# Fitting a nanobody to a methionine-rich surface

How do you grip a surface made largely of methionine? Its side chain is greasy and flexible and makes only weak hydrogen bonds, so a binder has few polar handles to work with. That was the problem posed by this site on putative redox-active disulfide protein 2 from Oscillospiraceae.

The target sequence: MALFGFGKKNGEEKPACTCSCGCGCEPSAVPSDLGPITKVRVLGSGCKNCHTLLESTQEAVRTLDLPVQVEYVTDMQEIMASGAMMMPALEINGRIASGGRVLKASQVVKLLEDWGR

The starting nanobody: QVQLQESGGGLVQPGGSLRLSCAASGRVTGILAASWFRQAPGKEREFVAVAYKSGGRIFYADSVQGRFTVSRDDAKNTVYLQMNSLKPEDTAVYYCAIAQRNEYGEPENYWGQGTQVTVSA

Computed backbone of the complex, before any changes:
């Protein structure tokens, strides 16, 4: 029984990983998710912490001069479908990069810089 | 590290009620979010309900709002889903899921194995 990826010790589809075992049996490698940043979303139900993460993320995107707009998603069906259980969450290229934490802009910059490595 | 076991599923007539339970065992250090998802045959898993520890916030899918009630008993590490006014469309495997912090302090999700609920005349 192969387990895989982070957060997928017994689950799967959500990340990560995938695919040797049913849900996750293999590994599809996933290169495109780890390529250039093309989509950044902040997921949250509109609370103060959710707005704070949005502001930090907008500032980080500006600091790195990334050609993306930060989307703010507040619909719970869409949030939970993304795999984010803890809000606020930060999603990069369709993958959850942080959940349940309010990050400062410098922390978001580091996540964005490390993306794809 | 954490195991979740759902129970309480079964066959019920339309309009009936069931109460699902989900017991968390193993290294349970604090359930930050307790949730239910369901998956009908041939469909993708969908959100049903979530109860957060902080602030006591609770959210439901529109399709179950007013009929289902999620609750949690943190002293017993158990999550419940009371399902009333059941419809054939509620037929699915129901999965419990929780989030808690792992050894690095990051939220990590854990999933149960599912319990079948069948609503049929």
């Amino acid at each position: 029984m192969a387990l895989f990826g982070f957060g997928k010790k017994n689950g799967e589809e959500k990340p990560a990983c995938t695919c040797s075992c049913g849900c996750g049996c293999e590994p599809s490698a996933v290169p495109s998710d780890l390529g250039p940043i093309t989509k950044v979303r902040v997921l949250g139900s509109g609370c103060k912490n959710c707005h704070t993460l949005l502001e930090s993320t907008q500032e980080a995107v500006r600091t790195l001069d990334l050609p993306v707009q930060v989307e703010y998603v507040t619909d719970m069906q869409e949030i939970m479908a993304s795999g984010a259980m803890m809000m606020p969450a930060l999603e990069i290229n369709g993958r959850i990069a942080s959940g349940g934490r309010v990050l400062k802009a410098s922390q978001v910059v580091k996540l964005l810089e490390d993306w794809g490595r | 590290q954490v195991q979740l076991q759902e129970s309480g599923g079964g066959l019920v007539q339309p309009g009936g009620s069931l109460r699902l339970s989900c017991a968390a065992s193993g290294r349970v250090t604090g359930i930050l979010a307790a949730s239910w998802f369901r998956q009908a045959p041939g469909k993708e898993r969908e959100f049903v309900a979530v109860a957060y520890k902080s602030g006591g916030r609770i959210f439901y899918a529109d399709s179950v709002q007013g009929r289902f009630t999620v609750s949690r008993d943190d002293a017993k590490n158990t999550v419940y889903l009371q399902m009333n006014s059941l419809k054939p469309e509620d037929t699915a495997v129901y999965y419990c899921a929780i989030a808690q912090r792992n050894e690095y302090g990051e939220p990590e999700n854990y999933w149960g194995q599912g319990t079948q609920v069948t609503v049929s005349a």

All the structures and binding changes we'll discuss came from computation, with no experiment behind them. Numbering runs sequentially along each chain, rather than by an antibody scheme.

At the start, the binder's Phe37, Phe47 and Phe59 covered the target's helical Met76 and Met80, while its CDR loops gathered around a target loop carrying Met85, Met86 and Met87. Each round mutated the best design so far, the parent sequence, and was compared with it. Mutations always refer to the binder.

## Round 1

We began with L32V and A33G in CDR1 and N109P in CDR3. Leu32 rested on the target's Met86, Ala33 grazed Met85 and Met86, and Asn109 lay against Met85. Computed binding fell sharply, and no reliable pose emerged. Glycine loosens a backbone and proline constrains it, so either may have distorted a contacting loop.

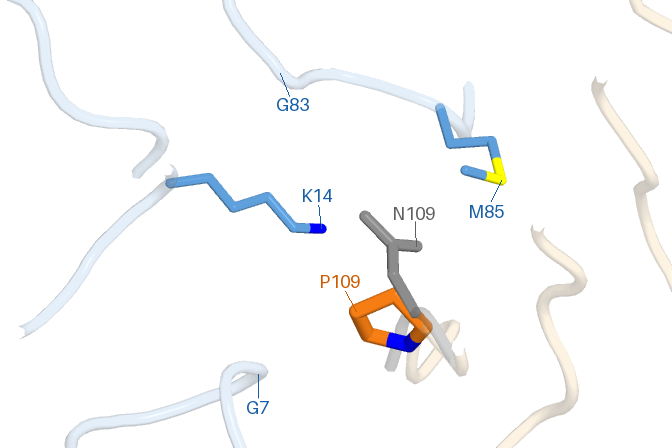
N109P laid onto the parent pose near target Gly83 and Met85, with the old side chain gray, the new one orange and target residues blue. Here and below, any dashes link polar atoms that lie close in one sampled model; only those that persist from model to model count as bonds in the text.

## Round 2

Next came V50I and Y52N in CDR2, with A97Y in CDR3. Val50 brushed the target's Met76 and Met80, and Ala97 touched Met85. Tyr52 hydrogen-bonded to the Met85 backbone and leaned on Met87. The result was a large predicted loss, without a dependable pose. Asparagine probably lacked tyrosine's reach, and a ring at 97 may have been too bulky.

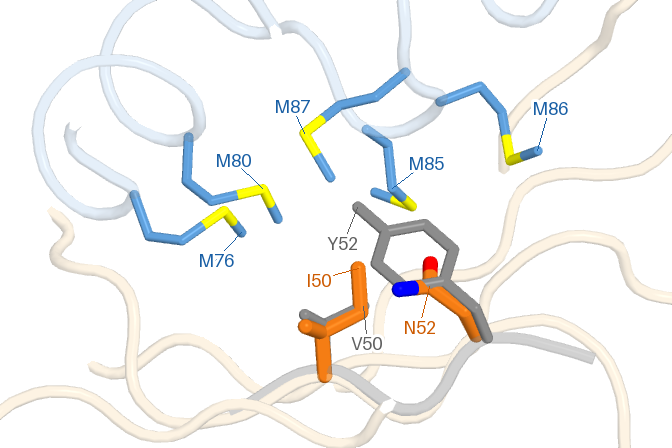
Y52N and V50I on the parent pose, with target Met76, Met80 and Met85 to Met87.

## Round 3

S35D, R57K and P107A replaced a CDR1 serine grazing the target's Met85, a CDR2 arginine hydrogen-bonded to Ser45, and a CDR3 proline against Met86. They were predicted to weaken binding severely, and the complex could not be modelled convincingly. Burying aspartate beside methionine could be costly, as could losing the proline's rigidity.

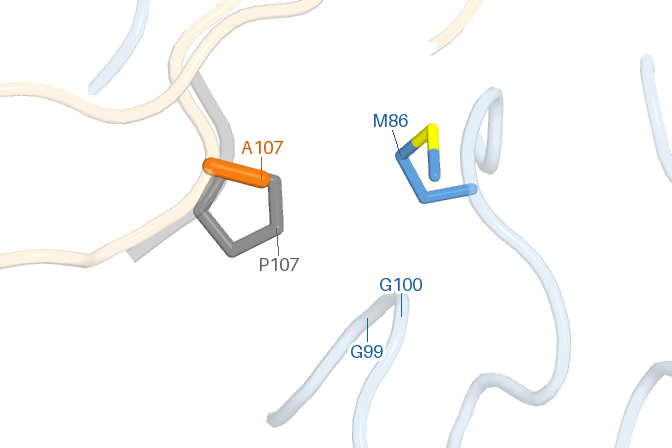
P107A on the parent pose, beside target Met86, Gly99 and Gly100.

## Round 4

Y52N returned with A99Q, changing the tyrosine bonded to the target's Met85 backbone and a CDR3 alanine nestled against Met85 and Met86. Expected affinity dropped steeply, leaving no clear pose. Besides losing the ring, this put a long polar side chain where a methyl group had fitted.

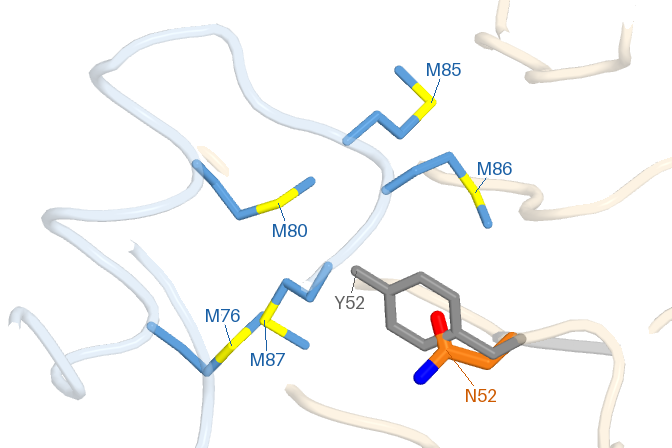
Y52N on the parent pose, among target Met76, Met80 and Met85 to Met87.

## Round 5

R57E reversed the charge next to the target's Ser45, and A99I enlarged the alanine against Met85 and Met86. Computed binding went far down, with no trustworthy pose. Both polar and greasy replacements at 99 had now accompanied losses, suggesting limited room, though neither was tested alone.

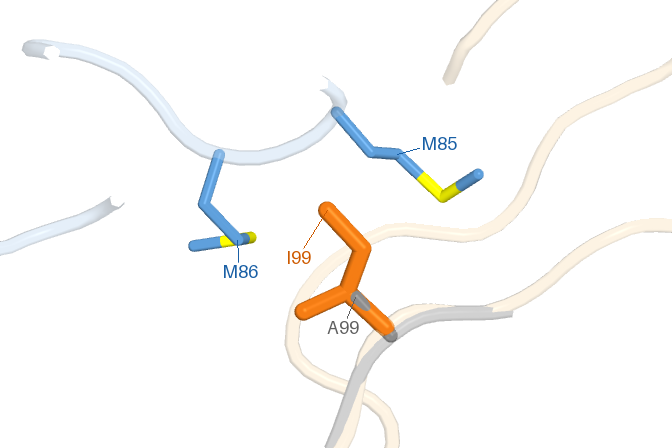
A99I on the parent pose, beside target Met85 and Met86.

## Round 6

Here we had Y52L, I98F and N109R. Tyr52 held the target's Met85 backbone, Ile98 in CDR3 only skimmed Met85, and Asn109 sat against it. A heavy loss was predicted, and the pose was unresolved. Leucine cannot supply tyrosine's hydrogen bond, and arginine may have suited the greasy surroundings poorly.

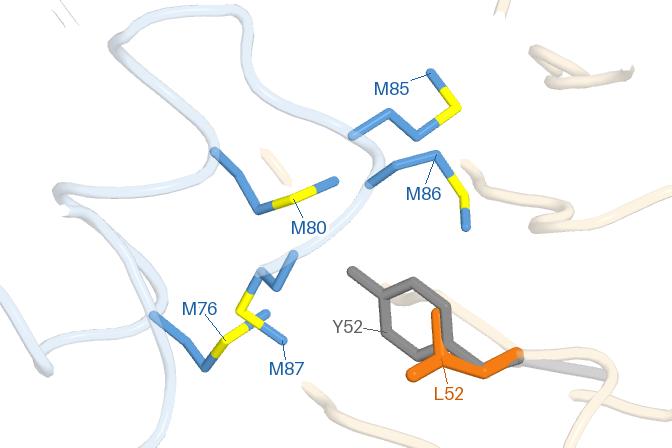
Y52L on the parent pose, with target Met76, Met80 and Met85 to Met87.

## Round 7

L32S shortened the residue on the target's Met86, while E103Y changed a CDR3 glutamate with no lasting contact. The pair was predicted to strengthen binding and became the parent sequence.

Ser32 still touched Met86, and Tyr103 stayed free. The pose shifted: binder Phe37 reached Met85, Phe47 reached Gln77, and the binder's Arg101 hydrogen-bonded to the backbone of target Gly100. Perhaps the smaller serine let the nanobody settle better, but the two mutations cannot be separated.

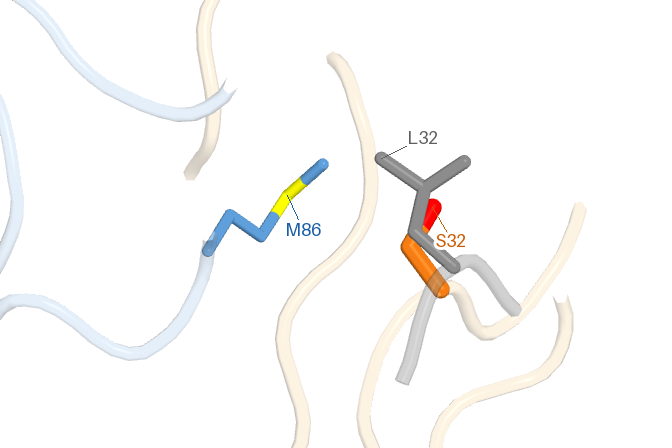
L32S beside target Met86.

## Round 8

Then came K53H, R57E and E106D. In CDR2, Lys53 made no steady contact and Arg57 now merely brushed the target's Ser45 and Met87. In CDR3, Glu106 formed a salt bridge with target Arg101. Computed binding went up, and all three were carried forward.

The pose moved, yet none of the new residues held a steady contact, so the contacts don't explain this gain. It did show that Glu57, also present in round 5, could be tolerated.

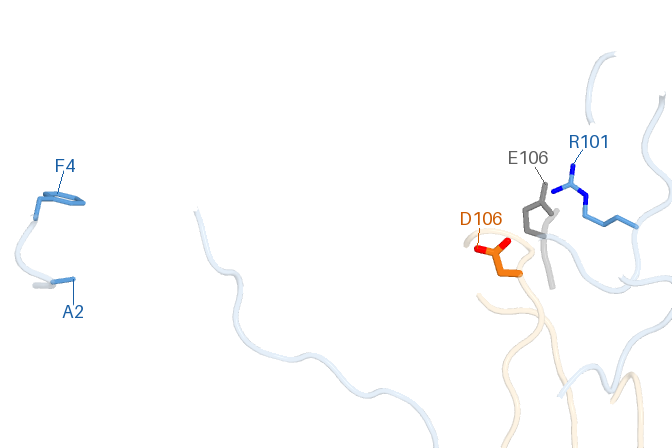
E106D with target Arg101, Ala2 and Phe4.

## Round 9

S35E altered the serine skimming the target's Met80 and Met85, and R101M replaced the arginine bonded to the Gly100 backbone. This was expected to reduce affinity greatly, and no credible pose was found. Methionine's side chain cannot donate that bond, and an acid at 35 again probably faced a nonpolar patch.

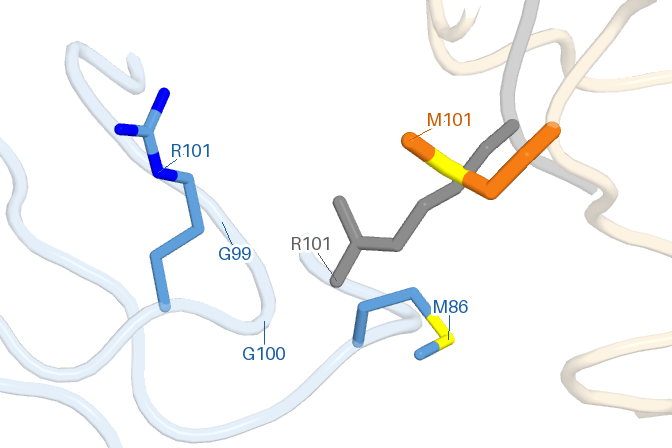
R101M on the parent pose, near target Met86, Gly99, Gly100 and Arg101.

## Round 10

S32L and H53K restored two original residues, alongside N109S. Ser32 touched the target's Met86, His53 was free, and Asn109 both lay on Met85 and hydrogen-bonded to the Gly83 backbone. The predicted loss was large.

Leu32 kept Met86, and Lys53 stayed free, but Ser109 lost the bond and scarcely reached Met85. In the shifted pose, binder Tyr52 gained packing on Met85 while Phe47 let go of Met76 and Gln77. Serine was probably too short, though the reversions may have contributed.

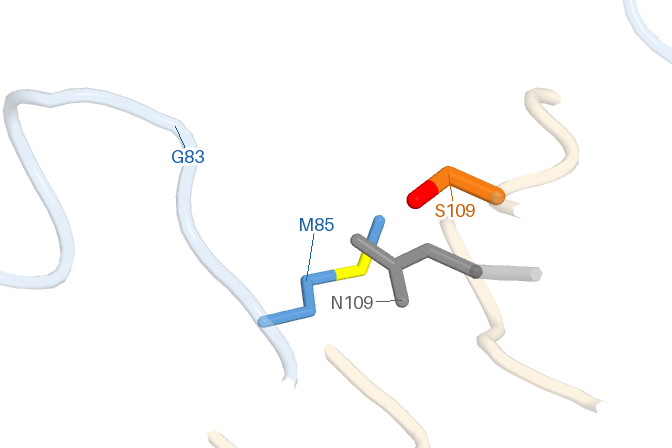
N109S beside target Gly83 and Met85.

## Round 11

F59L changed the CDR2 ring spanning the target's Ser45, Met76 and Met87. R101D and N109M changed the residues bonded to the Gly100 and Gly83 backbones. Computed binding plunged, and no pose could be trusted. Giving up two hydrogen bond donors and a broad aromatic face at once is a plausible cause.

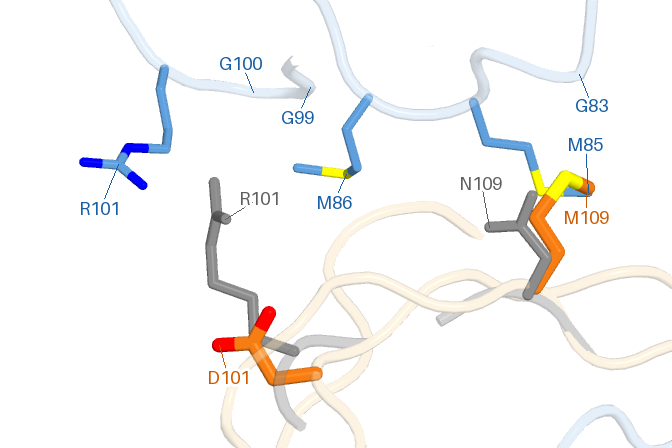
N109M and R101D on the parent pose, near target Gly83, Met85, Met86 and Gly99 to Arg101.

## Round 12

Within CDR3, A97S changed an alanine against the target's Met85, and E108L a glutamate without steady contact. These were predicted to weaken binding. Ser97 still met Met85 and Leu108 found no partner, so the contacts say little. A hydroxyl beside methionine or an exposed leucine might each carry a cost.

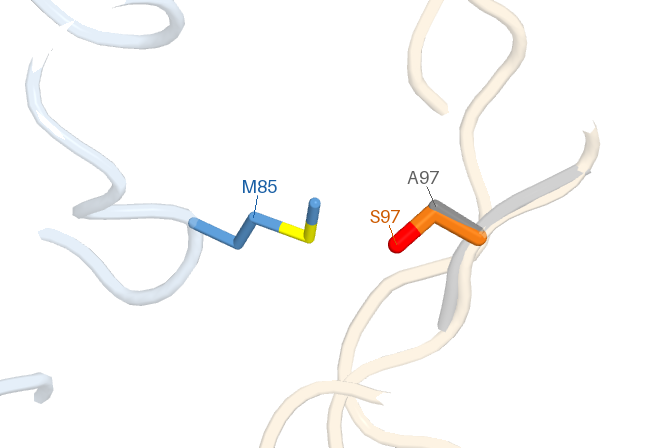
A97S beside target Met85, with the parent laid onto the new pose.

## Round 13

A97I and P107Q took on that same alanine at Met85 and the proline lying across the target's Met86 and Gly99. Expected affinity was much lower, with no well-defined pose. Isoleucine may have crowded the site, while glutamine gave up proline's compact, nonpolar ring.

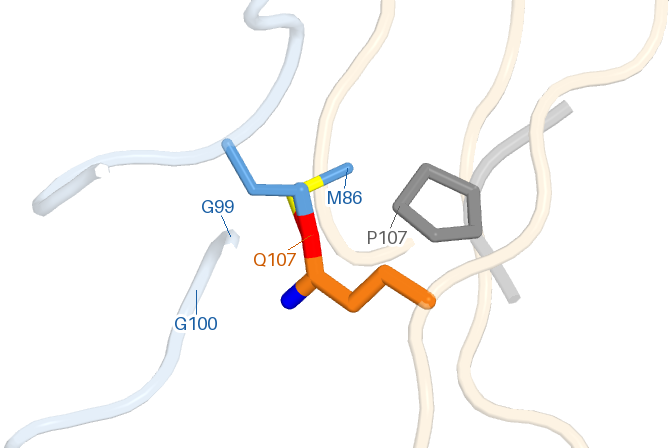
P107Q near target Met86, Gly99 and Gly100.

## Round 14

S35A and V50I changed the serine brushing the target's Met80 and Met85 and the valine resting on Met80. They gave a predicted gain and entered the parent sequence.

Ala35 only grazed Met85, but Ile50 spanned both methionines. As the pose adjusted, the backbone of binder Gly105 hydrogen-bonded to target Arg101, and binder Trp111 left Met85. Removing a hydroxyl and adding a carbon probably suited this greasy patch. V50I had also appeared in round 2, where its companions may have been the trouble.

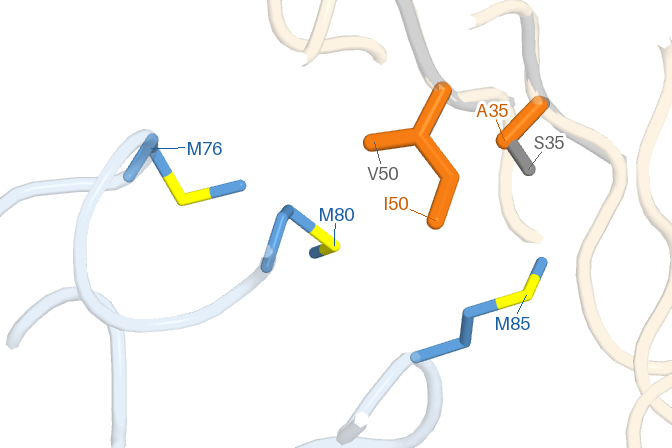
V50I and S35A with target Met76, Met80 and Met85, the parent laid onto the new pose.

## Round 15

Y103M, Y104W and G105W rewrote a stretch of CDR3. Tyr103 was free, Tyr104 skimmed the target's Arg101, and Gly105 bonded to it through its backbone. Computed binding went down.

The pose shifted, Met103 and Trp104 made no steady contact, and Trp105 only brushed Gly99 and Arg101. The lost bond may have needed a backbone shape that glycine adopts easily.

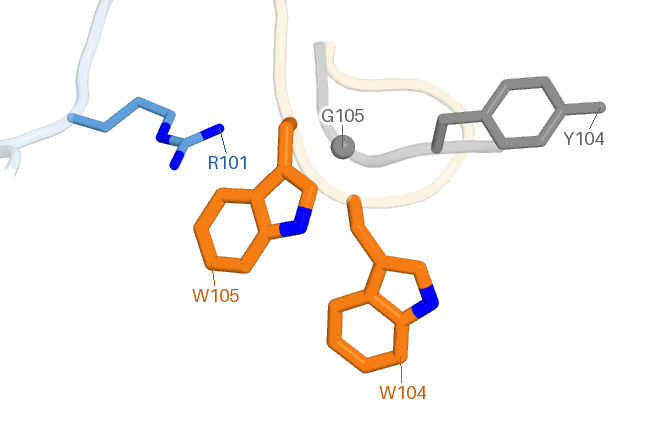
Y104W and G105W near target Arg101, with the parent laid onto the new pose.

## Round 16

Y52F, F59V and Y103W all changed aromatic residues. Tyr52 bonded to the target's Met85 backbone and touched Met85 through Met87, Phe59 covered Ser45, Met76 and Met87, and Tyr103 was free. Binding was predicted to weaken greatly.

Phe52 touched Ile79, Met85 and Met87 but made no hydrogen bond, Val59 kept only Met76, and Trp103 remained free. With the shift in pose, binder Ser32 lost Met86, Phe37 lost Met80, and Phe47 lost its backbone bond to Gln77. The missing hydroxyl and ring had probably helped seat the whole interface.

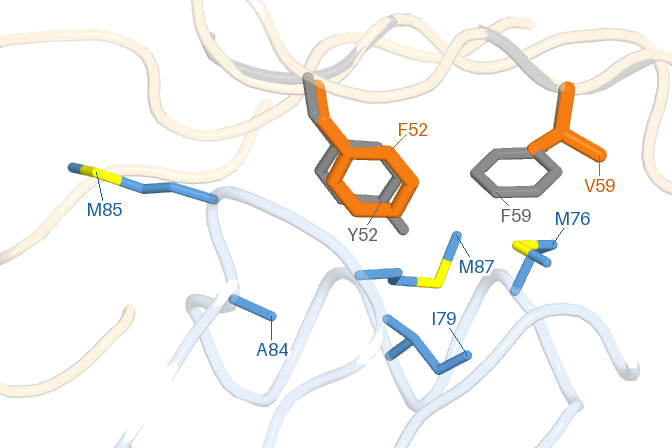
Y52F and F59V among target Met76, Ile79, Met85 and Met87, with the parent laid onto the new pose.

## Round 17

A35N and G105R replaced the alanine grazing the target's Met85 and the glycine bonded to Arg101. A major predicted loss followed, and the pose was uncertain. Asparagine brought polarity back beside methionine, and the new arginine may have repelled the target's own.

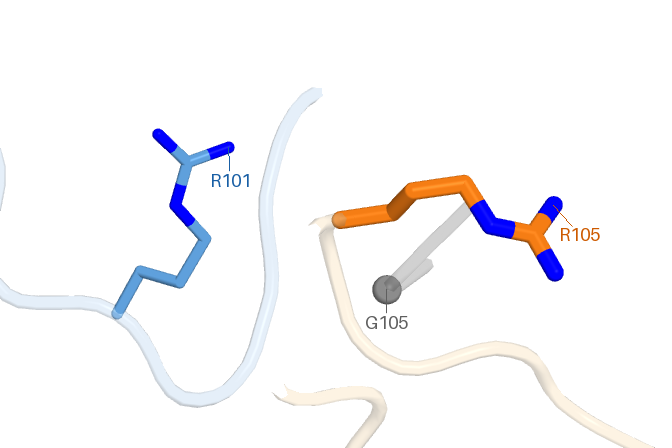
G105R near target Arg101.

## Round 18

Y103L changed the free tyrosine, and N109I the asparagine holding the target's Gly83 backbone and Met85. Computed binding dropped a long way. Leu103 made no steady contact, and the nanobody took a different pose, with Ile109 on Met80 and Ala81. The asparagine's hydrogen bond may have helped fix the orientation.

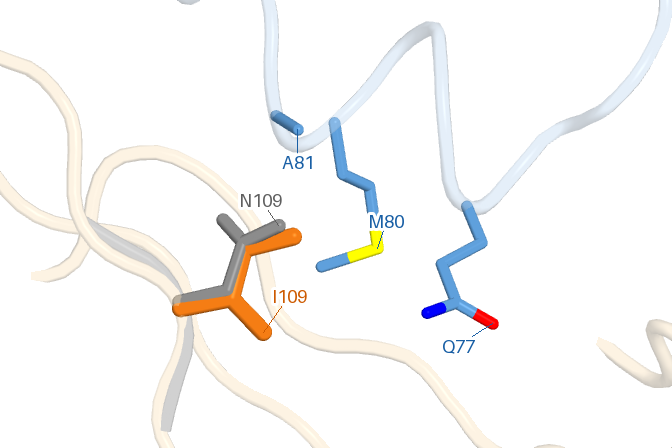
N109I near target Gln77, Met80 and Ala81, with the parent laid onto the new pose.

## What this target wants

The best design was the one from round 14, carrying L32S, S35A, V50I, K53H, R57E, E103Y and E106D. Its predicted binding was far stronger than at the start, and its interface was modelled with confidence.

Its sequence: QVQLQESGGGLVQPGGSLRLSCAASGRVTGISAAAWFRQAPGKEREFVAIAYHSGGEIFYADSVQGRFTVSRDDAKNTVYLQMNSLKPEDTAVYYCAIAQRNYYGDPENYWGQGTQVTVSA

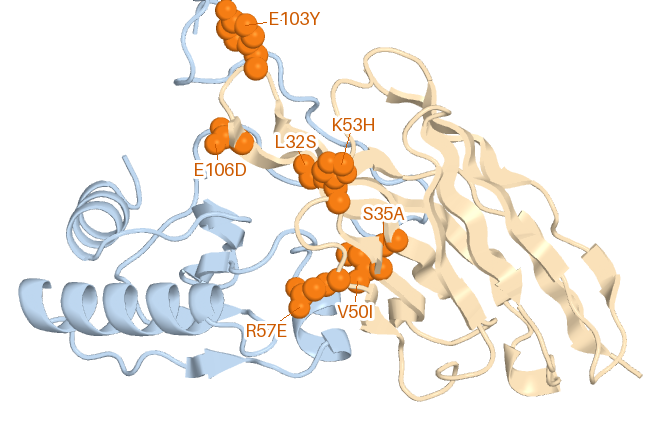
The final complex, with the target pale blue, the binder pale orange and side chains that differ from the start as orange spheres.

Since mutations came in groups, the preferences at single positions are inferences. The predictions favored a close nonpolar cover for the target's methionines: aromatic rings at binder positions 37, 47 and 59, isoleucine at 50 and proline at 107. Around Met85 and Met86 they favored small residues, with serine at 32 and alanine at 35, 97 and 99.

They also favored hydrogen bonds to the target's backbone, from binder Tyr52 to Met85, Asn109 to Gly83, Arg101 to Gly100, and the backbone of Phe47 to Gln77. The target's Arg101 was held by the Gly105 backbone and, in the final model, a salt bridge from Asp106, although the binder's own Arg101 placed a like charge nearby.

The predictions argued against acids or amides at 35, bulk at 97, 99 or 105, and shrinking the ring at 59. They also argued against trading the hydrogen-bonding side chains at 52, 101 and 109 for greasy ones, even on a surface as greasy as this.